# Fitting a nanobody to a polar site on precorrin-2 dehydrogenase

A surface rich in charges and amides is already well served by water, and a binder must compensate for the hydrogen bonds it displaces. This site on an archaeal precorrin-2 dehydrogenase posed that problem across helices, strands and loops, with few hydrophobic footholds. All structures and outcomes here were predicted by a model, not observed in experiments.

Target sequence: MLPLFVELGGKRAAVFGAGPVGVRKANYLVQEAEVAAIALDFAEGLDPRVRRVMADARQSMDVWMEWADLVVAATDDIELNALLAAEASKRGRPFNRADAPSTFLIPSVVSREGYTVAISTLGRSPAMSRFLRLKLESDLDGRYDLMVRLQEELRDAARGTMSSQGERERYLRSILEDREVWELLEDDYGRARELALSRMVG

Starting nanobody: EVKLVESGGGLVQPGGSLRLSCAASGSLLSLFTVGWYRQTPGKQRDLVADITIRGKTNYGDSVKGRFTISRDNTKNTVYLQMNSLKPEDTAVYYCYGNNPDGDVYWGQGTQVTVSS

Here is the predicted structure of the unmutated complex.
């Protein structure tokens, strides 16, 4: 299984089952996609943007699979989840299920304004995925997001003053290795940027 | 433990303005889609505005052009600037957050009353 970042804007996800697992997966997907959660009962904590469809999954699956681009099988019935996955497969729909192999996985995510890190143990240890996420969230403090912004600004400036792509790449890398720039990022972004720009010509 | 605390609600005349604040503790709001919902008695909570982790803003149709959501990550706070207030904006306003794990958090709410 290869990691890919996929644009979900304009896509539709059908989440069958609204227990705690279904709710978390619906809440994740609804941040970018249109989501319908299909269940007879809904656990607490469902994001208000998720469309609540009170319906039996067996009776309604054809309608919602035709509507969906992505399918999540998150009921408490293993045999129903297998049926949902098989039906999604027949229609060429990517599907996710917690209790067996899936055609897509929902990773543990460190999400920032300027970058995203996705972590998966490929179903081998959800606990390790969460542990690694929390460790990276702690290690990747606010300076890293600011450095992404700074690197973008410096790349634009370097196009105006440096003729060689190789020269620009070495310059940008040198700023990533510049302790003084890193130390200024959170306290004084403007000075960090001025310092980085001064190293472009000197 | 994540905790969201609203402030800035109150009584205001039609056409007036209010600014709501939501301060977070126990996590960084920069890790969340954060925003505001409102609820009148006997109705479901309706989206007022949210701002995604990447900074994209979304507004409910009835508030577009009048309300502005913003986030100050250095203060771990999200704001709702409410201008040109109308009696129909009267509601309890709840701060809301959704993190990358799909955990949803709510504040306790702050009352906004728009009355002559």
């Amino acid at each position: 299984m290869l990691p890919l970042f996929v644009e979900l804007g304009g896509k539709r996800a059908a989440v069958f089952g609204a227990g705690p697992v279904g709710v978390r997966k619906a809440n994740y997907l609804v941040q970018e996609a249109e989501v319908a959660a299909i269940a007879l009962d809904f656990a607490e904590g469902l994001d208000p943007r998720v469309r609540r469809v009170m319906a039996d999954a067996r009776q309604s699956m054809d309608v919602w699979m035709e509507w969906a681009d992505l399918v999540v099988a998150a009921t408490d019935d293993i045999e129903l989840n297998a049926l949902l996955a098989a039906e999604a497969s027949k229609r060429g729909r990517p599907f996710n299920r917690a209790d067996a192999p899936s055609t897509f996985l929902i990773p543990s995510v460190v999400s920032r304004e300027g970058y995203t890190v996705a972590i998966s143990t490929l179903g081998r240890s959800p606990a390790m995925s969460r542990f690694l996420r929390l460790k990276l969230e702690s290690d990747l403090d606010g300076r890293y997001d600011l450095m992404v912004r700074l690197q973008e600004e410096l790349r634009d400036a370097a196009r105006g003053t440096m003729s060689s792509q190789g020269e620009r790449e070495r310059y940008l890398r040198s700023i990533l290795e510049d302790r003084e720039v890193w130390e200024l990022l959170e306290d004084d972004y403007g000075r960090a940027r001025e310092l980085a720009l001064s190293r472009m010509v000197g | 433990e994540v905790k969201l605390v609203e402030s800035g609600g109150g009584l205001v005349q039609p056409g007036g303005s209010l600014r709501l604040s939501c301060a977070a503790s126990g996590s960084l709001l920069s890790l969340f889609t954060v925003g505001w919902y409102r609820q009148t008695p006997g109705k479901q909570r309706d989206l007022v505005a949210d701002i995604t982790i990447r900074g994209k803003t979304n507004y409910g149709d009835s508030v577009k052009g009048r309300f502005t959501i913003s986030r100050d990550n250095t203060k771990n706070t999200v704001y709702l600037q409410m201008n040109s207030l109308k009696p129909e904006d009267t509601a309890v306003y709840y701060c809301y957050g959704n993190n990358p794990d799909g955990d949803v958090y709510w504040g306790q709410g702050t009352q906004v009353t728009v009355s002559s």

Numbering is sequential along each chain and follows no antibody scheme. Every replacement was made in the binder, on the running best.

## 1. Leu31→Ile, Arg54→Tyr, Asp103→Pro

Leu31 in CDR1 lay against target Arg112, Arg54 in CDR2 hydrogen-bonded to target Thr116, and Asp103 in CDR3 grazed target Arg24. The mutant scored far below the starting design. It could not be placed reliably, leaving the cause unresolved.

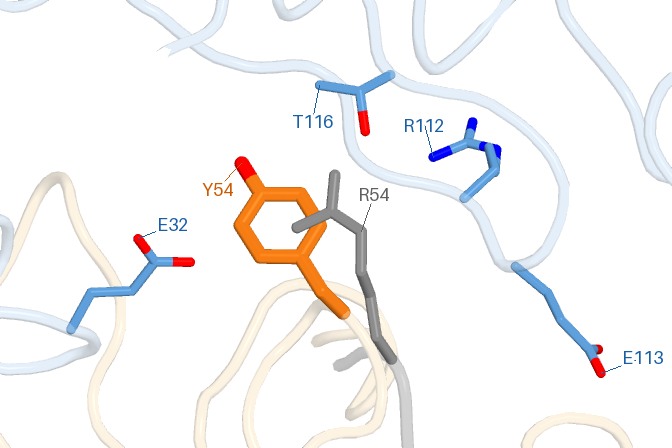
Arg54→Tyr, with the old side chain gray, the new one orange, and target Glu32, Arg112, Glu113 and Thr116 blue. Each close-up shows one of several predicted models, with close polar atoms joined by dashes; some don't hold up in repeat predictions, and the text doesn't count them.

## 2. Leu31→Ile, Arg54→Gln, Asn58→Gly

Leu31 and Arg54 changed again, alongside CDR2's Asn58, which had no stable partner. The combination was predicted to be harmless but was not kept. Ile31 and Gln54 only brushed the target, suggesting that the bond to target Thr116 was dispensable.

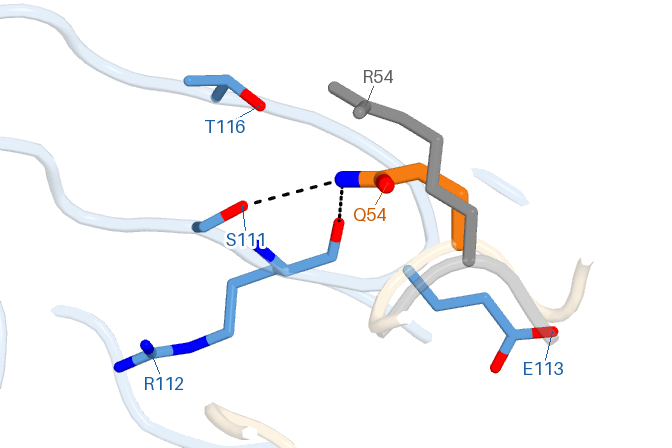
Arg54→Gln beside target Ser111, Arg112, Glu113 and Thr116.

## 3. Ser30→Asn, Phe32→Tyr, Pro100→Asn

In CDR1, Ser30 grazed target Ser111 and Phe32 made no lasting contact; CDR3's Pro100 rested on target Val109. The mutant was computed to be favorable and became the running best. Asn100 kept that packing and hydrogen-bonded to the valine's backbone, although binder Leu31 loosened from target Arg112. An amide can donate a bond that proline cannot, a plausible benefit that was not isolated.

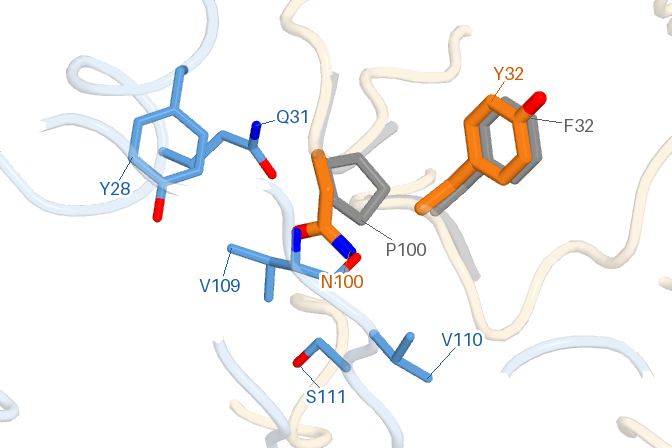
Pro100→Asn and Phe32→Tyr near target Gln31, Val109 and Ser111.

## 4. Arg54→Tyr, Asn100→Val, Asp101→Thr

Arg54 and Asn100 hydrogen-bonded to target Thr116 and Val109, respectively, and CDR3's Asp101 formed a salt bridge with target Arg133. These replacements were predicted to be very harmful. No dependable pose emerged; losing an amide and a neighboring charge may have undermined CDR3.

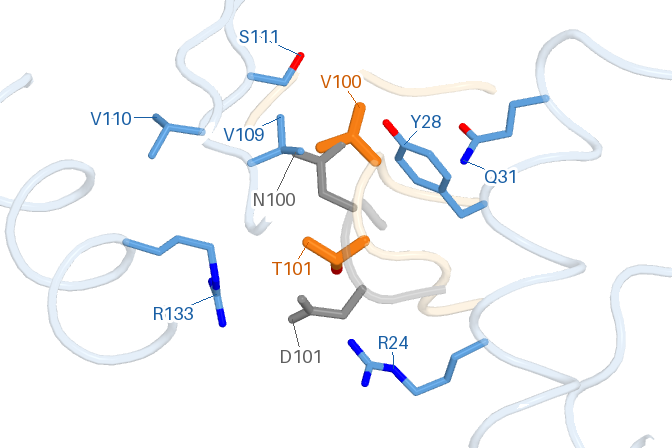
Asn100→Val and Asp101→Thr near target Val109 and Arg133.

## 5. Leu31→Trp, Thr33→Asn, Asp50→Ser

Leu31 now skimmed the target, CDR1's Thr33 hydrogen-bonded to target Gln31, and CDR2's Asp50 paired with target Arg49. The mutant scored far below the running best, with no settled placement. Added bulk or disrupted polar pairing could have been responsible.

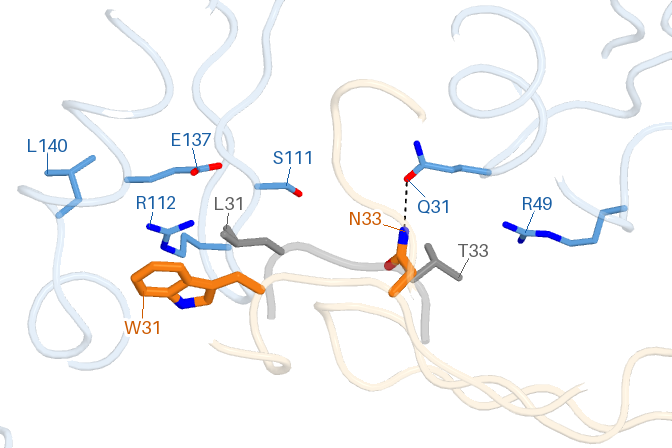
Leu31→Trp and Thr33→Asn near target Gln31, Arg49 and Arg112.

## 6. Thr33→Asn, Arg54→Thr, Asn100→Leu

The outgoing residues hydrogen-bonded to target Gln31, Thr116 and Val109, respectively. This set was computed to be strongly unfavorable. Its geometry was uncertain, but leucine's side chain could not have reproduced the amide's hydrogen bond.

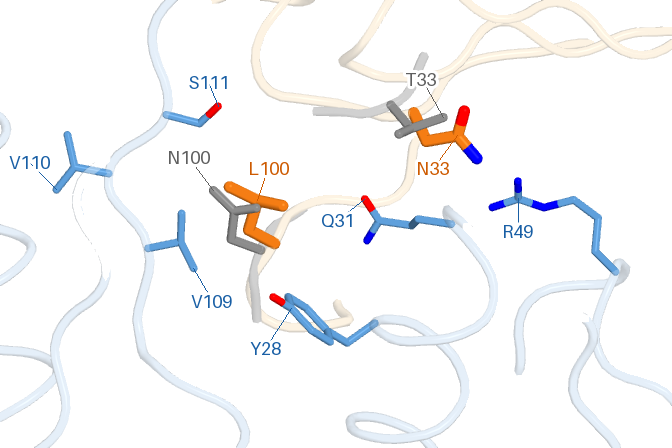
Asn100→Leu and Thr33→Asn near target Gln31 and Val109.

## 7. Leu31→Lys, Asp50→Ile, Gly102→Asp

Leu31 brushed target Arg112, Asp50 paired with target Arg49, and the backbone of CDR3's Gly102 bonded to target Asn27. The changes were predicted to be severely harmful, and no credible complex formed. A lost salt bridge and crowding at the former glycine were both possible causes.

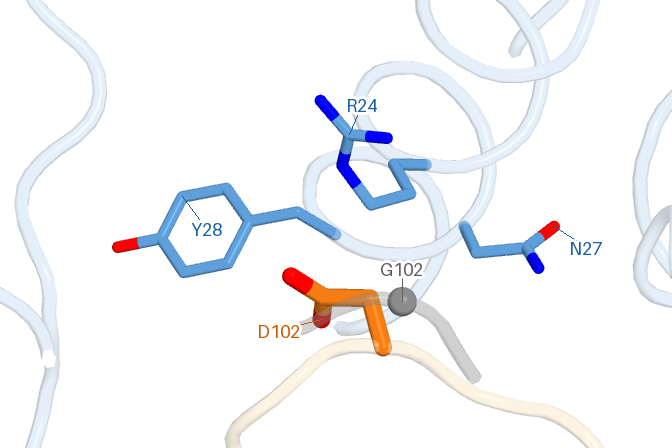
Gly102→Asp beside target Arg24, Asn27 and Tyr28.

## 8. Thr33→Asn, Tyr96→Asp, Asp101→Asn

Thr33 bonded to target Gln31, CDR3's Tyr96 to target Arg49, and Asp101 paired with target Arg133. The mutant scored below the running best. It adopted a different pose, in which Asn33 and Asp96 lacked stable partners and Asn101 only grazed the target. The three lost interactions may together have helped orient the binder.

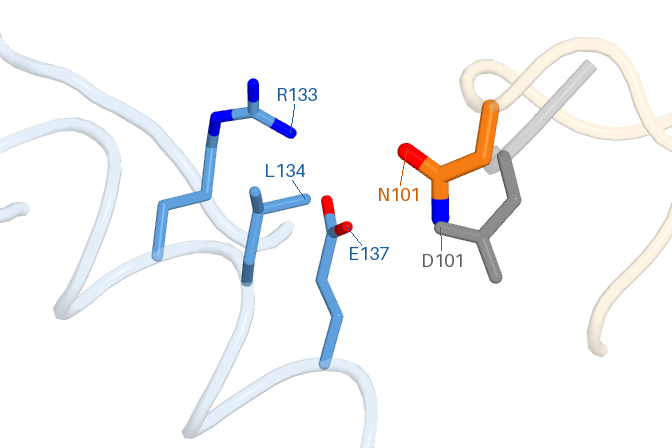
Asp101→Asn near target Arg133, Leu134 and Glu137, with the designs superimposed.

## 9. Ile53→Pro, Asn98→His, Asn99→Tyr

CDR2's Ile53 lay against target Ser111 and Arg112. In CDR3, Asn98 hydrogen-bonded to target Asn27, Gln31 and Asp47, and Asn99's backbone to that same glutamine. The result was computed to be highly unfavorable. No reliable pose remained, perhaps because rings fitted poorly into this compact polar network.

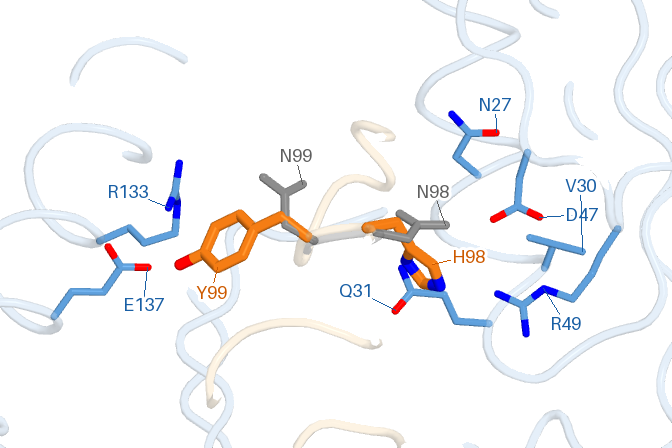
Asn98→His and Asn99→Tyr near target Asn27, Gln31 and Asp47, with the designs superimposed.

## 10. Thr33→Ser, Tyr96→Ala, Gly102→Arg

The original residues bonded to target Gln31, Arg49 and Asn27, respectively. Scoring far below the running best, the mutant had no convincing placement. Trimming two side chains while enlarging glycine probably spoiled the match in shape.

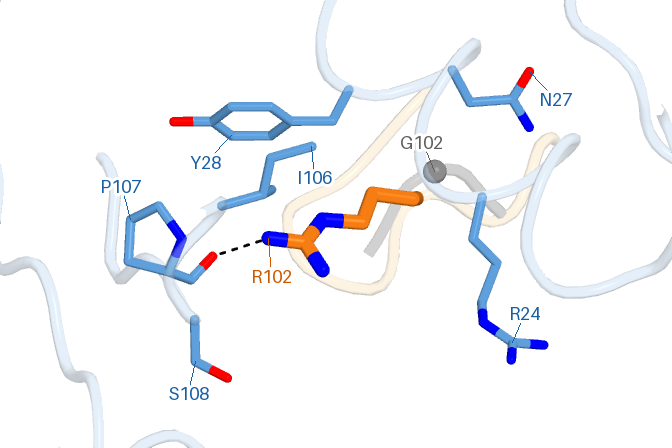
Gly102→Arg near target Arg24, Asn27 and Tyr28.

## 11. Ile53→Pro, Tyr96→Arg, Gly102→Ser

Ile53 met target Ser111 and Arg112, while Tyr96 and Gly102 bonded to target Arg49 and Asn27. Together the replacements were predicted to be very harmful. The pose was unresolved; backbone strain or repulsion between arginines might have contributed.

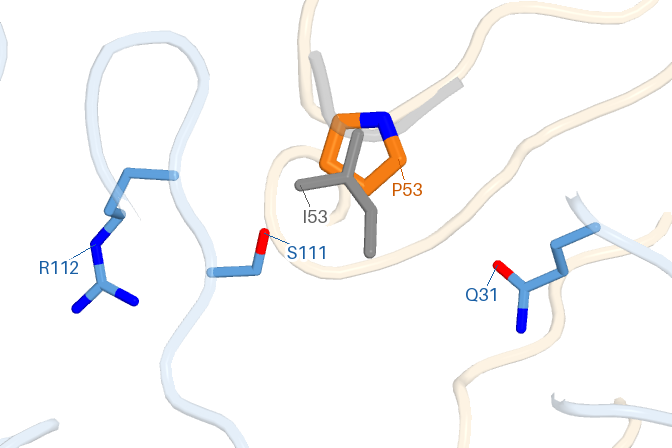
Ile53→Pro near target Gln31, Ser111 and Arg112, with the designs superimposed.

## 12. Tyr96→Val, Asp101→His, Val104→Ile

Tyr96 engaged target Arg49, Asp101 paired with target Arg133, and CDR3's Val104 covered target Asn27 and Asp47. The mutant was computed to be unfavorable. Val96 lost contact, His101 hydrogen-bonded to target Arg133, and Ile104 met target Gly45 and Asp47. Gains elsewhere, including a salt bridge from binder Asp103 to target Arg24, apparently did not offset the losses, which included bonds from binder Asn98 and Asn100.

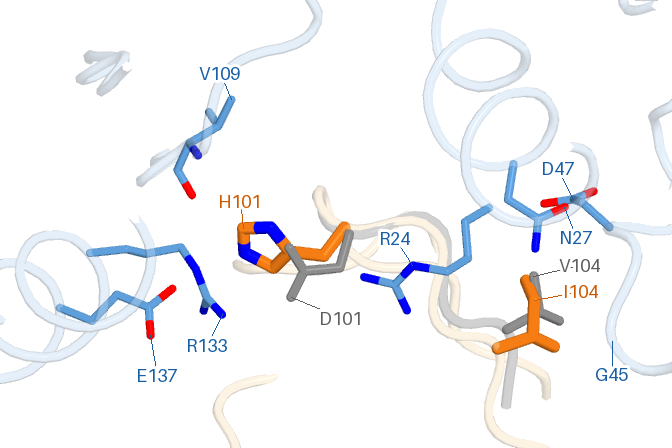
Asp101→His and Val104→Ile near target Gly45, Asp47 and Arg133.

## 13. Arg54→Gln, Gly55→Arg, Asn99→Thr

Arg54 bonded to target Thr116, neighboring Gly55 had no stable contact, and Asn99's backbone bonded to target Gln31. The set was predicted to be very helpful and became the running best.

Arg55 lay along target Glu113 and formed a salt bridge with it, Gln54 made only glancing contacts, and Thr99 preserved the backbone bond. Binder Tyr32 now engaged target Gln31 and Glu32, and binder Leu29 reached target Arg112, although binder Asn98 and Asn100 each gave up a bond. Because Gln54 had appeared in a neutral mutant, the new charge pair was a likely contributor, but its effect could not be separated from Thr99's.

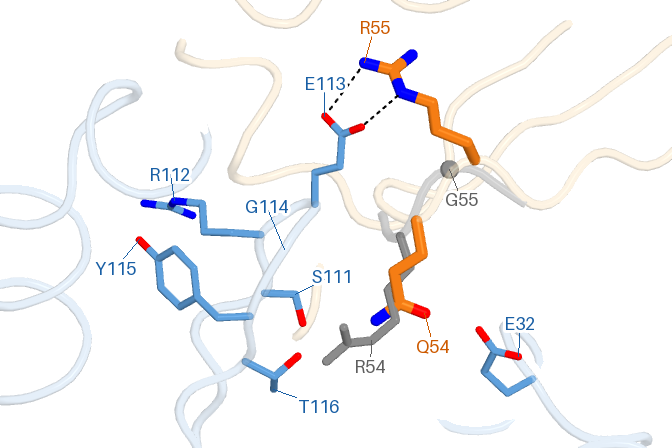
Arg54→Gln and Gly55→Arg near target Glu32, Glu113 and Thr116.

## 14. Ile53→Leu, Tyr96→Glu, Asn100→Glu

Ile53 rested on target Arg112, Tyr96 bonded to target Asp47 and Arg49, and Asn100 engaged target Val109 and Ser111. The mutant scored far below the running best and could not be positioned with confidence. A carboxylate near target Asp47 may have been repelled.

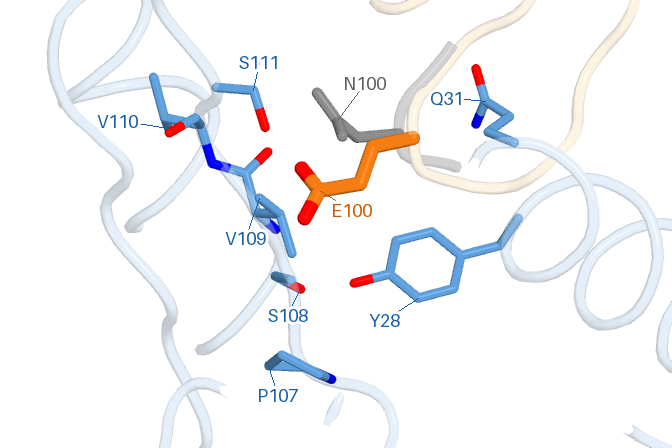
Asn100→Glu near target Tyr28, Val109 and Ser111, with the designs superimposed.

## 15. Tyr96→Leu, Asn100→Gly, Asp101→Pro

Tyr96 and Asn100 held those same contacts, and Asp101 paired with target Arg133. The combination was computed to be neutral and was not kept. Leu96 settled against target Pro48 and Pro101 against target Arg133, while Gly100 made only light contact. Binder Asp50 lost its salt bridge, but binder Leu29 and Asn30 gained contacts. New packing may have compensated for lost polar bonds.

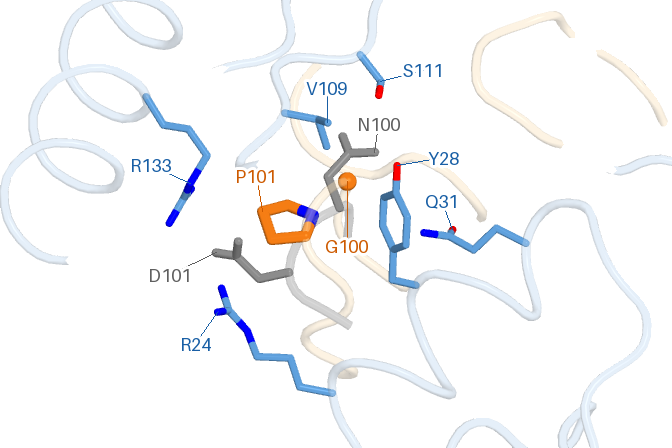
Asn100→Gly and Asp101→Pro near target Val109, Ser111 and Arg133.

## 16. Thr33→Val, Arg55→Ala, Thr99→Val

Both threonines bonded to target Gln31, and Arg55 paired with target Glu113. These replacements were predicted to be strongly harmful. The valines scarcely reached the glutamine, and Ala55 had no partner. Since valine resembles threonine in shape, the damage probably reflected lost polarity, the missing salt bridge, or both.

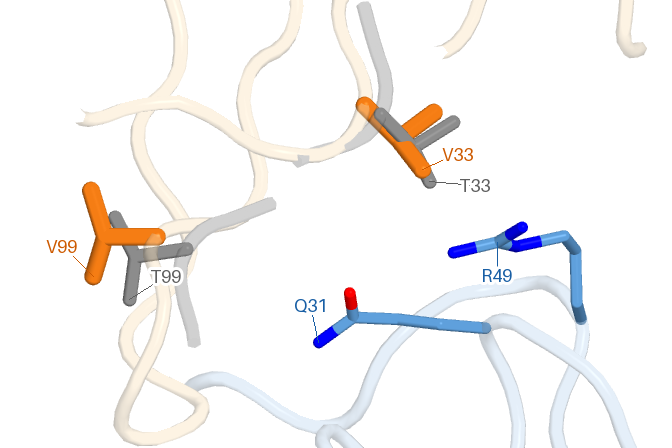
Thr33→Val and Thr99→Val beside target Gln31 and Arg49.

## 17. Asn30→Val, Gly102→Leu, Val104→Ile

Asn30 grazed target Arg112 and Glu137, Gly102 bonded to target Asn27, and Val104 covered target Asn27 and Asp47. The mutant scored far below the running best. Val30 stayed peripheral, Ile104 retained the packing, and Leu102 kept the backbone bond while pressing against target Arg24, Asn27 and Tyr28. However, binder Thr33 and Thr99 lost their backbone bonds to target Gln31, suggesting that added bulk displaced the loops.

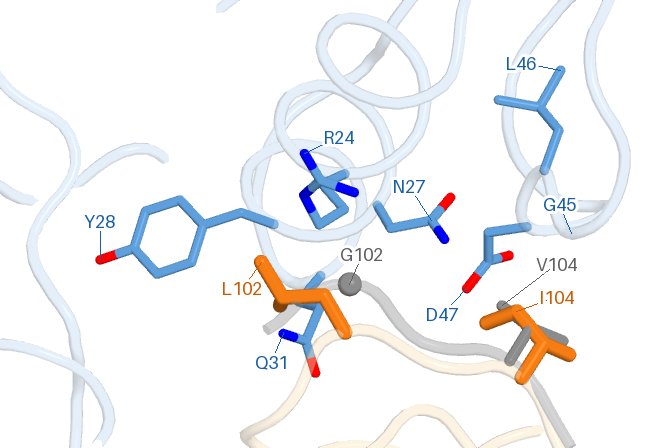
Val104→Ile and Gly102→Leu near target Arg24, Asn27, Tyr28 and Asp47.

## What the target favored

Mutant 13 was the overall best, scoring far above the start with a confidently predicted interface. It carried Ser30→Asn, Phe32→Tyr, Arg54→Gln, Gly55→Arg, Asn99→Thr and Pro100→Asn.

Final nanobody: EVKLVESGGGLVQPGGSLRLSCAASGSLLNLYTVGWYRQTPGKQRDLVADITIQRKTNYGDSVKGRFTISRDNTKNTVYLQMNSLKPEDTAVYYCYGNTNDGDVYWGQGTQVTVSS

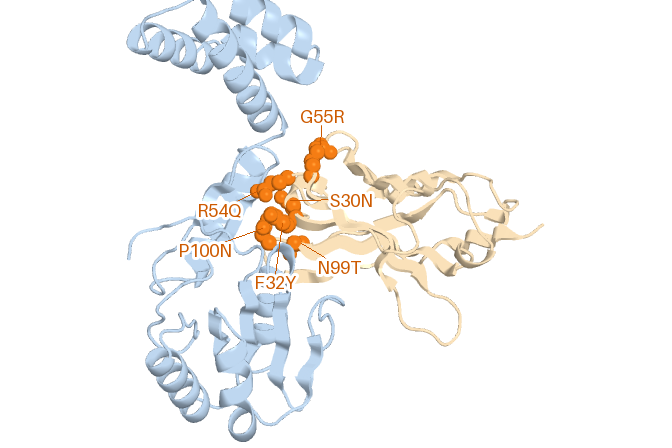
The final complex, with the target pale blue, the binder pale orange, and side chains differing from the start as orange spheres.

The predictions favored compact polar residues at binder positions 33, 98 and 99, bonding through side chain or backbone to target Asn27, Gln31 and Asp47, with binder Tyr32 bonding to target Glu32. Complementary charges surrounded this center: binder Asp50, Arg55, Lys56 and Asp101 met target Arg49, Glu113, Glu32 and Arg133, respectively. Aliphatic Leu29 and Ile53 of the binder covered target Arg112, and framework aromatics Tyr37 and Trp106 covered target Pro48.

Binder positions 96, 100 and 101 tolerated one joint exchange of polar bonds for packing. By contrast, every mutant that replaced Thr33, Asp50, Ile53 or Gly102 scored lower, although always with other replacements present. The predictions therefore favored keeping those residues, and avoiding bulk that added contact at the expense of the hydrogen bonds around target Gln31.